Client: My target is a bacterial RNA-binding S4 domain-containing protein: MRLDLFLKTSRLVKQRSLAKRACDGGRVKVGGRAAKASHHVHPGERLRIAYPTKVVEVEVVEVPEGNVSRARARELYRVLSEERVDEFWPDRAR

The starting binder is a nanobody: QVQLQESGGGLVQAGGSLRLSCAASGSTSGINAMGWYRQAPGKQREFVAISTRYGNYYAGSVKGRFTISRDNAKNTVYLQMNSLEPEDTAVYYCNVFQGGVSYWGQGTQVTVSA

In silico complex, binder last:
């Protein structure tokens, strides 16, 4: 499954187009490196996602064949960390 | 709650084999994934293998040498480790994923001597 589709399917990002833009904008890292939207996701990979107000790191647990329910979407990954970015990110945006 | 009981670790010479087992008990309804992680001294815990409802997956470093299998009736996951190398030396942890929650075993030591 492509990274942009996985982000949408897992509901880590609301829409696939937003997930693709996040990848193109360098806001998604796989294994510590910026990843393309076309990257194929596998269980055990660590994703770092920079949102406007927080950074979330997850580990992929399951990669489904298609869409899943909202409840099952939460089963696709485990959260490793979540860090708010209120003071650092707004002041450093140039 | 889920309780995990691991077994099968030990000392083995390079090229040898071991089989790890992990039995889950307690509230085991709805387990969606069972797998194995390992941690060598001074290193971060790393993914080894996982059995999901969408198939079995392996870290690149163990692919072709290790085989994960699962007995759903017993809620037990196995790791057959063949062609062991000294670099496989680590504490091996069982992991169960159920409804968005991880459960971890206490770990079993695997030591591969040259």
């Amino acid at each position: 499954m492509r990274l942009d589709l996985f982000l949408k399917t897992s509901r880590l990002v609301k829409q696939r187009s937003l997930a693709k833009r996040a990848c193109d904008g360098g806001r998604v890292k796989v294994g510590g490196r910026a990843a393309k939207a076309s990257h194929h996701v596998h269980p055990g990979e660590r994703l770092r996602i920079a949102y406007p107000t927080k950074v979330v790191e997850v580990e992929v647990v399951e990669v489904p064949e298609g869409n899943v329910s909202r409840a099952r979407a939460r089963e696709l990954y485990r959260v490793l960390s979540e860090e708010r970015v209120d003071e650092f990110w707004p002041d450093r945006a140039r | 709650q889920v309780q995990l009981q691991e077994s099968g670790g030990g000392l083995v010479q390079a090229g040898g084999s071991l089989r790890l087992s992990c039995a889950a008990s307690g509230s085991t309804s709805g387990i969606n994934a069972m797998g194995w992680y390992r941690q060598a001294p001074g290193k971060q815990r790393e993914f080894v293998a996982i059995s999901t409802r969408y198939g079995n997956y392996y870290a690149g470093s163990v692919k072709g040498r290790f085989t994960i299998s699962r007995d759903n009736a017993k809620n037990t996951v196995y790791l057959q480790m063949n062609s062991l190398e000294p670099e496989d030396t680590a504490v091996y942890y069982c992991n169960v994923f159920q409804g968005g929650v991880s459960y971890w075993g206490q770990g079993t030591q695997v030591t591969v001597s040259a």

How does it sit?

Consultant: Every structure and outcome here comes from a structural model, so treat them as likely but unmeasured. Numbering is sequential along each chain, not by an antibody scheme, and residues are the binder's unless I call them the target's.

Framework F47 and CDR2's I50 and Y57 gather around target P43, while Y54 lies against target E62, V63 and P64. R53 forms salt bridges with target E62 and E75. In CDR3, F97 rests on target V61, E75, Y77 and R78, and N95 and S102 hydrogen-bond to that arginine.

Client: Is binding lost with Y to P at position 54 and G to R at position 100?

Consultant: Yes, predicted binding declines sharply, leaving no reliable pose. Proline removes the ring covering target E62 to P64, while arginine adds bulk where glycine grazed target R74 and E75. Either could be responsible.

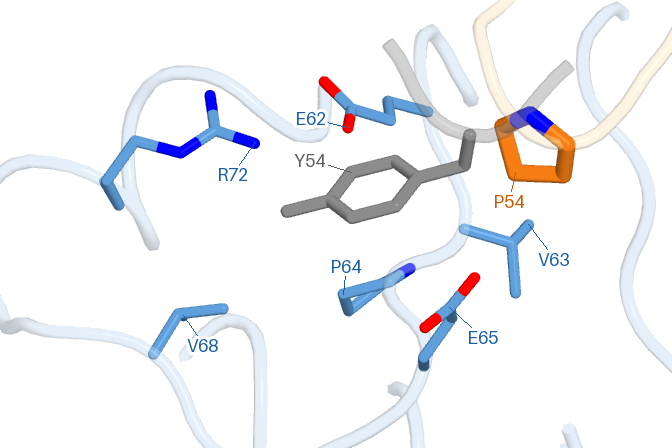
Y to P at position 54 near target E62, V63 and P64, with the old side chain gray, the new orange and target residues blue. Each close-up shows one of several predicted models, with close polar atoms joined by dashes; only those that persist from model to model count as bonds in the text.

Client: Do G to R at position 99 and S to D at position 102 hurt binding?

Consultant: No, predicted binding is essentially unchanged, so the start remains the running best. D102 turns a hydrogen bond with target R78 into a salt bridge, and R99 gains a backbone hydrogen bond to target E75. N32 and R53 let go of target E62, perhaps cancelling those gains.

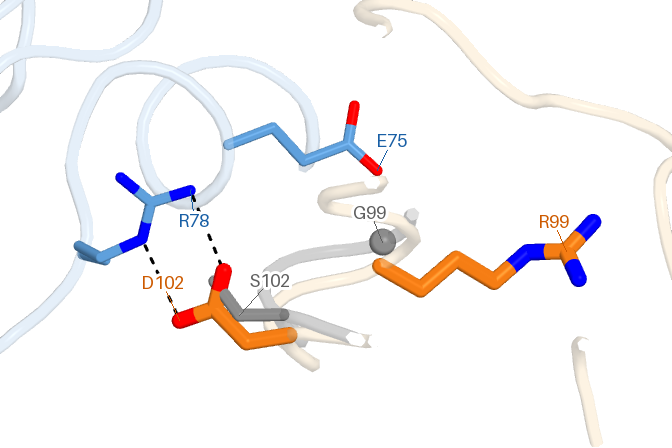
G to R at position 99 and S to D at position 102, with target E75 and R78.

Client: Do Y to I at position 57 and G to D at position 99 bring about stronger binding than the running best's?

Consultant: No, modelled binding weakens greatly, with no dependable pose. Isoleucine may cover target P43 less well than the ring, and aspartate may repel target E75.

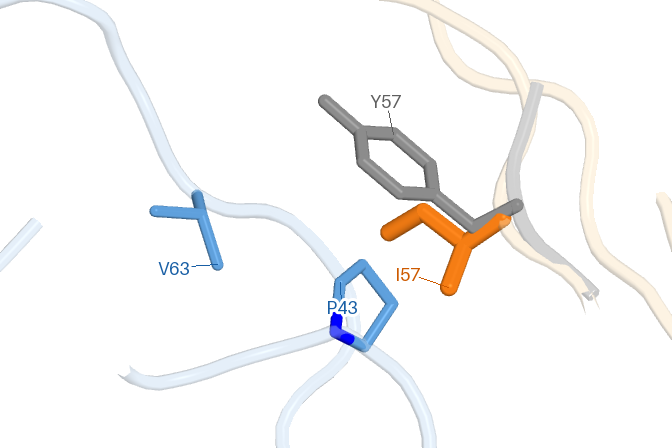
Y to I at position 57, overlaid on the earlier pose near target P43 and V63.

Client: Would I to V at position 50 with G to N at position 100 be considered affinity-maturing?

Consultant: No, the pair erodes predicted affinity. The shorter valine still meets target P43, and position 100 stays peripheral. Elsewhere, N32 and F97 lose packing against target E62 and E75 respectively, which may outweigh W104's new contact with target R78.

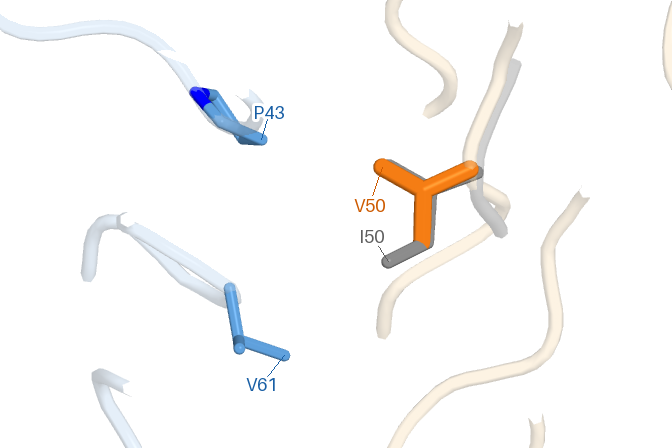
I to V at position 50, with target P43 and V61.

Client: Is binding lost with Q to R at position 98 and G to R at position 99?

Consultant: No, the prediction is a gain, making this the running best. R98 has no steady partner and R99 only brushes target E75, so direct contacts explain little. N32 moves its hydrogen bond from target E62 to E75, and extra positive charge may suit this acidic patch.

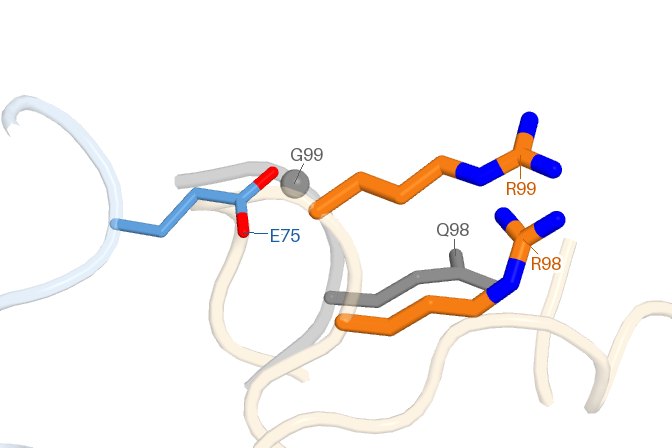
Q to R at position 98 and G to R at position 99, with target E75.

Client: Do N to R at position 95 and F to L at position 97 hurt binding?

Consultant: Yes, they badly hurt predicted binding, and no trustworthy pose emerges. Arginine replaces a hydrogen-bond partner of target R78 with a like charge, while leucine trims the side chain against target V61. Repulsion is plausible, but this step cannot separate the two.

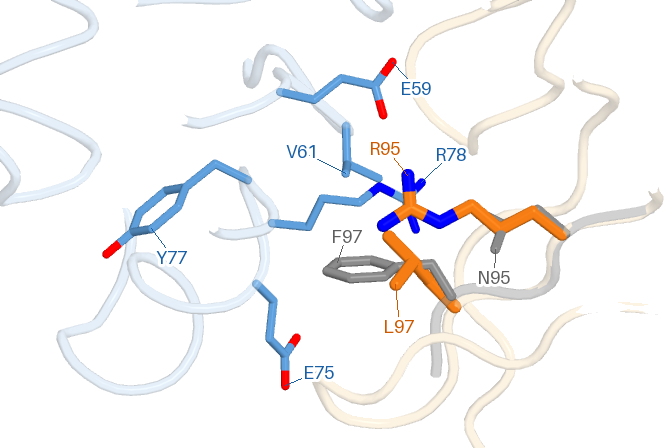
N to R at position 95 and F to L at position 97, overlaid on the earlier pose near target V61 and R78.

Client: Do Y to K at position 54 and G to R at position 100 give stronger binding?

Consultant: No, computed binding weakens severely, and the placement is uncertain. Flexible lysine may be a poor substitute for a flat ring on target V63 and P64, though R100 again clouds the cause.

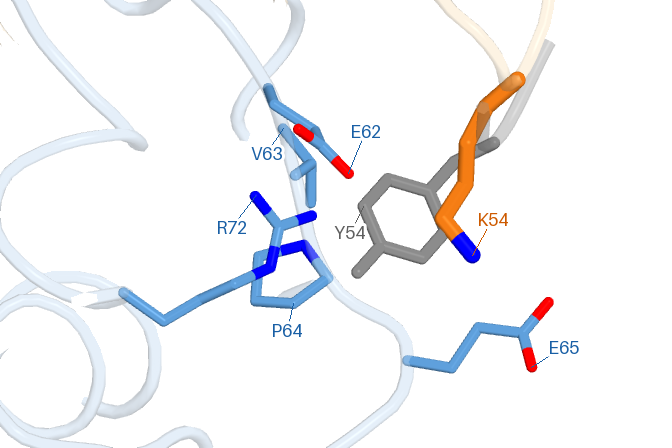
Y to K at position 54, with target E62, V63 and P64.

Client: Would F to E at position 97 and G to Y at position 100 mature affinity?

Consultant: No, they erode predicted affinity heavily. The binder adopts a different pose, with E97 against target H40 and H42, and Y100 on target S38 and H40. Putting a charge beside the target's hydrophobic V61 and acidic E75 probably disfavors the original arrangement.

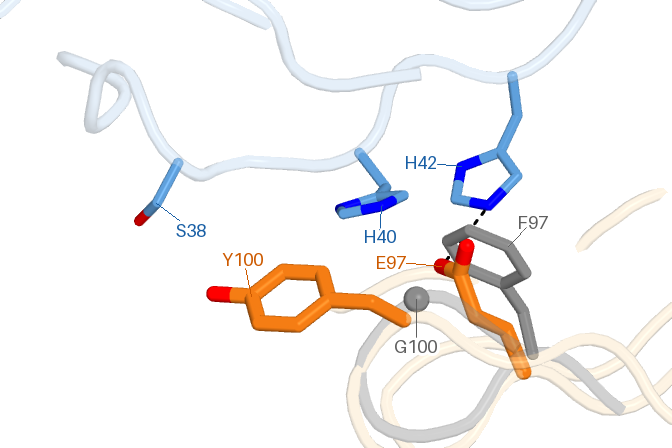
F to E at position 97 and G to Y at position 100, with target S38, H40 and H42.

Client: Is binding lost with Y to F at position 54 and Y to R at position 57?

Consultant: Yes, expected binding declines steeply, without a credible pose. Phenylalanine keeps the ring, so I suspect the loss of Y57 from target P43, although the hydroxyl of Y54 could also matter.

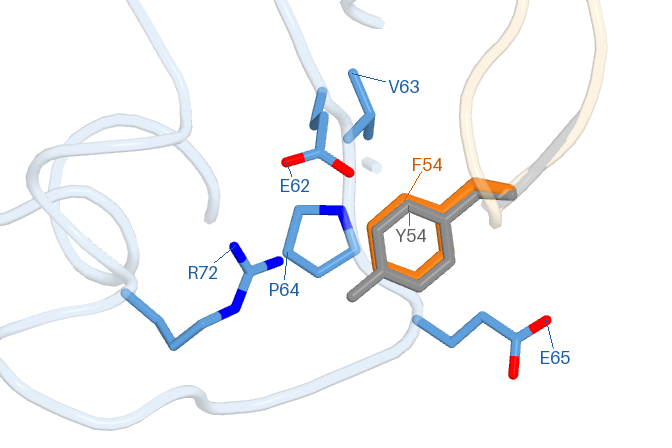
Y to F at position 54, overlaid on the earlier pose near target E62, V63 and P64.

Client: Do Y to L at position 54 and N to T at position 95 hurt binding?

Consultant: Yes, modelled binding suffers greatly, and the pose is unresolved. Leucine lacks tyrosine's broad face for target V63 and P64, and threonine may be too short to hydrogen-bond to target R78.

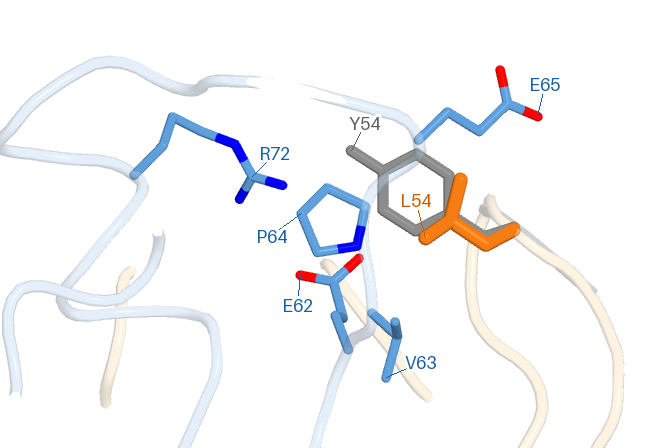
Y to L at position 54, overlaid on the earlier pose near target E62, V63 and P64.

Client: Do F to L at position 97 and S to D at position 102 bring about stronger binding?

Consultant: Yes, stronger binding is predicted, and both join the running best. L97 keeps target V61 and E75 and trades target R78 for Y77. D102 packs against that arginine and forms a salt bridge where serine offered a hydrogen bond. Neither change brought a gain in its earlier pairing, so they may complement each other.

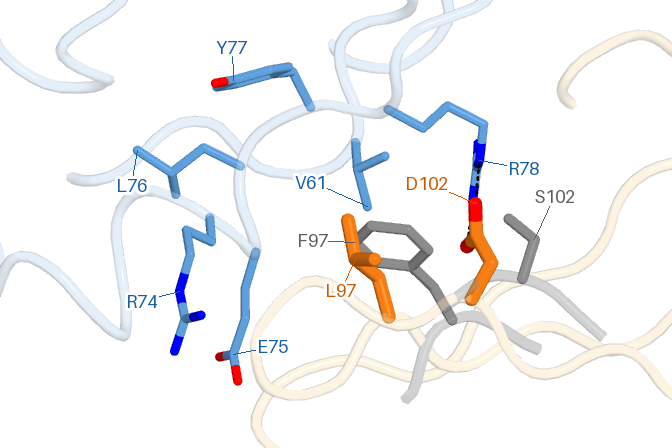
F to L at position 97 and S to D at position 102, with target V61, E75, Y77 and R78.

Client: Would N to Y at position 95 with L to F at position 97 count as affinity-maturing?

Consultant: No, computed affinity erodes sharply. Y95 leans on target R78 without asparagine's hydrogen bond, and Y37 loses its own bond to that arginine. Since F97 was tolerated alongside D102 earlier, the bulky tyrosine is the likelier cause.

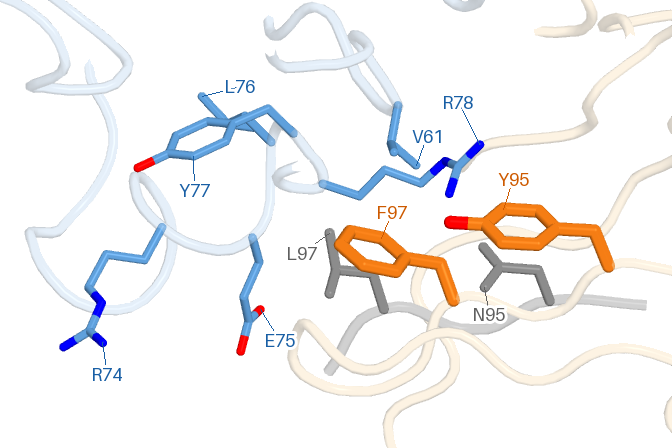
N to Y at position 95 and L to F at position 97, with target V61, Y77 and R78.

Client: Is binding lost with G to S at position 30 and R to K at position 98?

Consultant: No, predicted binding improves, and this becomes the running best. Position 30, in CDR1, has no lasting target contact before or after, and K98 skims target E75 as arginine did. L97 loses its contact with target Y77. The contacts don't explain this gain.

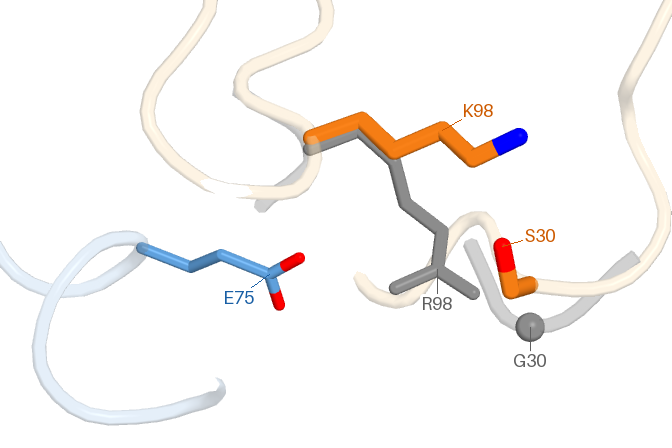
G to S at position 30 and R to K at position 98, with target E75.

Client: Do N to D at position 32 and Y to K at position 54 hurt binding?

Consultant: Yes, they are predicted to hurt it severely, with no convincing pose. N32 hydrogen-bonded to target E75, which aspartate would probably repel, and lysine removes the ring from target V63, P64 and E65.

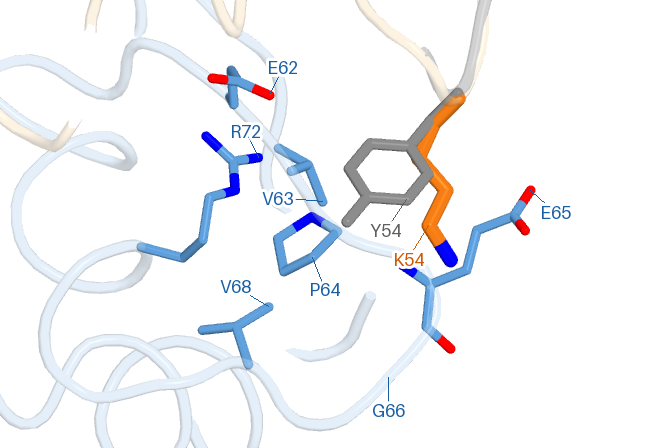
Y to K at position 54, overlaid on the earlier pose near target V63, P64 and E65.

Client: Do N to L at position 32 and D to S at position 102 strengthen binding beyond the running best's?

Consultant: No, expected binding is far weaker, and the binder has no clear placement. Leucine's side chain cannot hydrogen-bond to target E75, and serine gives up the salt bridge to target R78. Both losses may contribute.

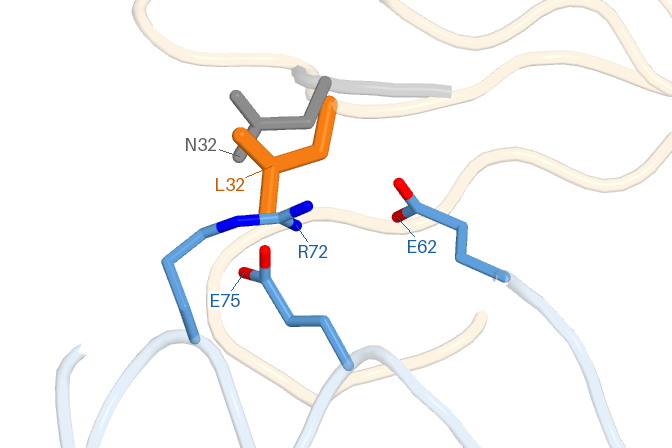
N to L at position 32, overlaid on the earlier pose near target E62, R72 and E75.

Client: Would T to G at position 52 and Y to S at position 57 mature affinity?

Consultant: No, they erode modelled affinity. Glycine hardly reaches target E62, where threonine packed, while serine still touches target P43. The smaller side chains probably bury less surface, despite new contacts from R53 and Y54 to target E62.

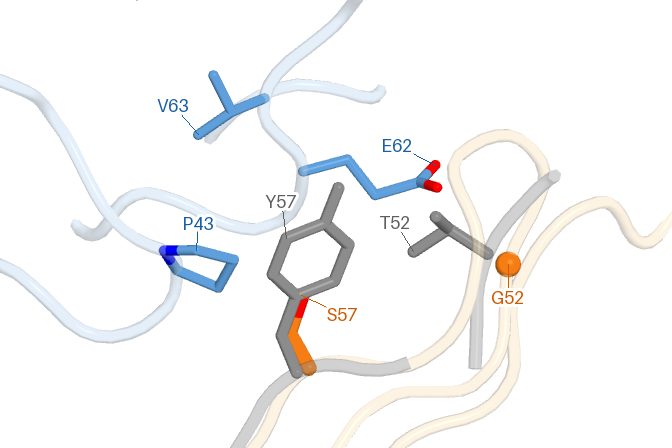
T to G at position 52 and Y to S at position 57, with target P43, E62 and V63.

Client: Which design is best overall?

Consultant: The one carrying S30, L97, K98, R99 and D102, predicted to bind far better than the start: QVQLQESGGGLVQAGGSLRLSCAASGSTSSINAMGWYRQAPGKQREFVAISTRYGNYYAGSVKGRFTISRDNAKNTVYLQMNSLEPEDTAVYYCNVLKRGVDYWGQGTQVTVSA

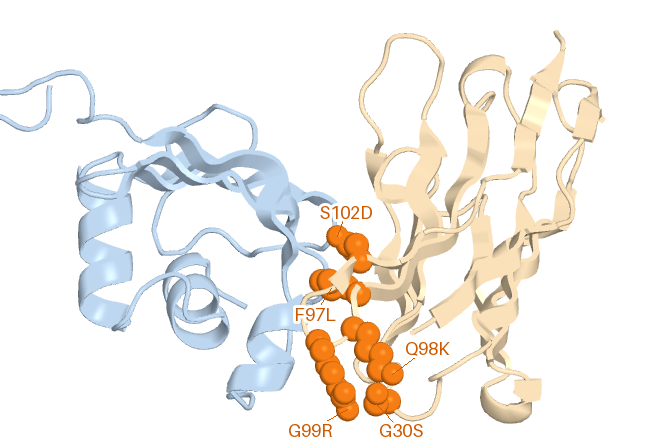
The whole final complex, target pale blue and binder pale orange, with side chains that differ from the start as orange spheres.

Client: What does this target want from a binder?

Consultant: The predictions favor surrounding target R78 with polar partners: hydrogen bonds from Y37 and N95, and an acid at 102. Nearby, position 97 suits a hydrophobic side chain against target V61, with leucine doing best when paired with D102. They favor tyrosines at 54 and 57 over target P64 and P43, with F47, I50 and T52 filling out that surface. Near target E75, they prefer a neutral hydrogen-bonding residue at 32 and positive charges at 98 and 99.

They disfavor designs that replace either of those CDR2 tyrosines or N95, shrink positions 50 or 52, enlarge G100, or put acids at 32, 97 or 99. Because the changes came in pairs, each single-position preference remains an inference.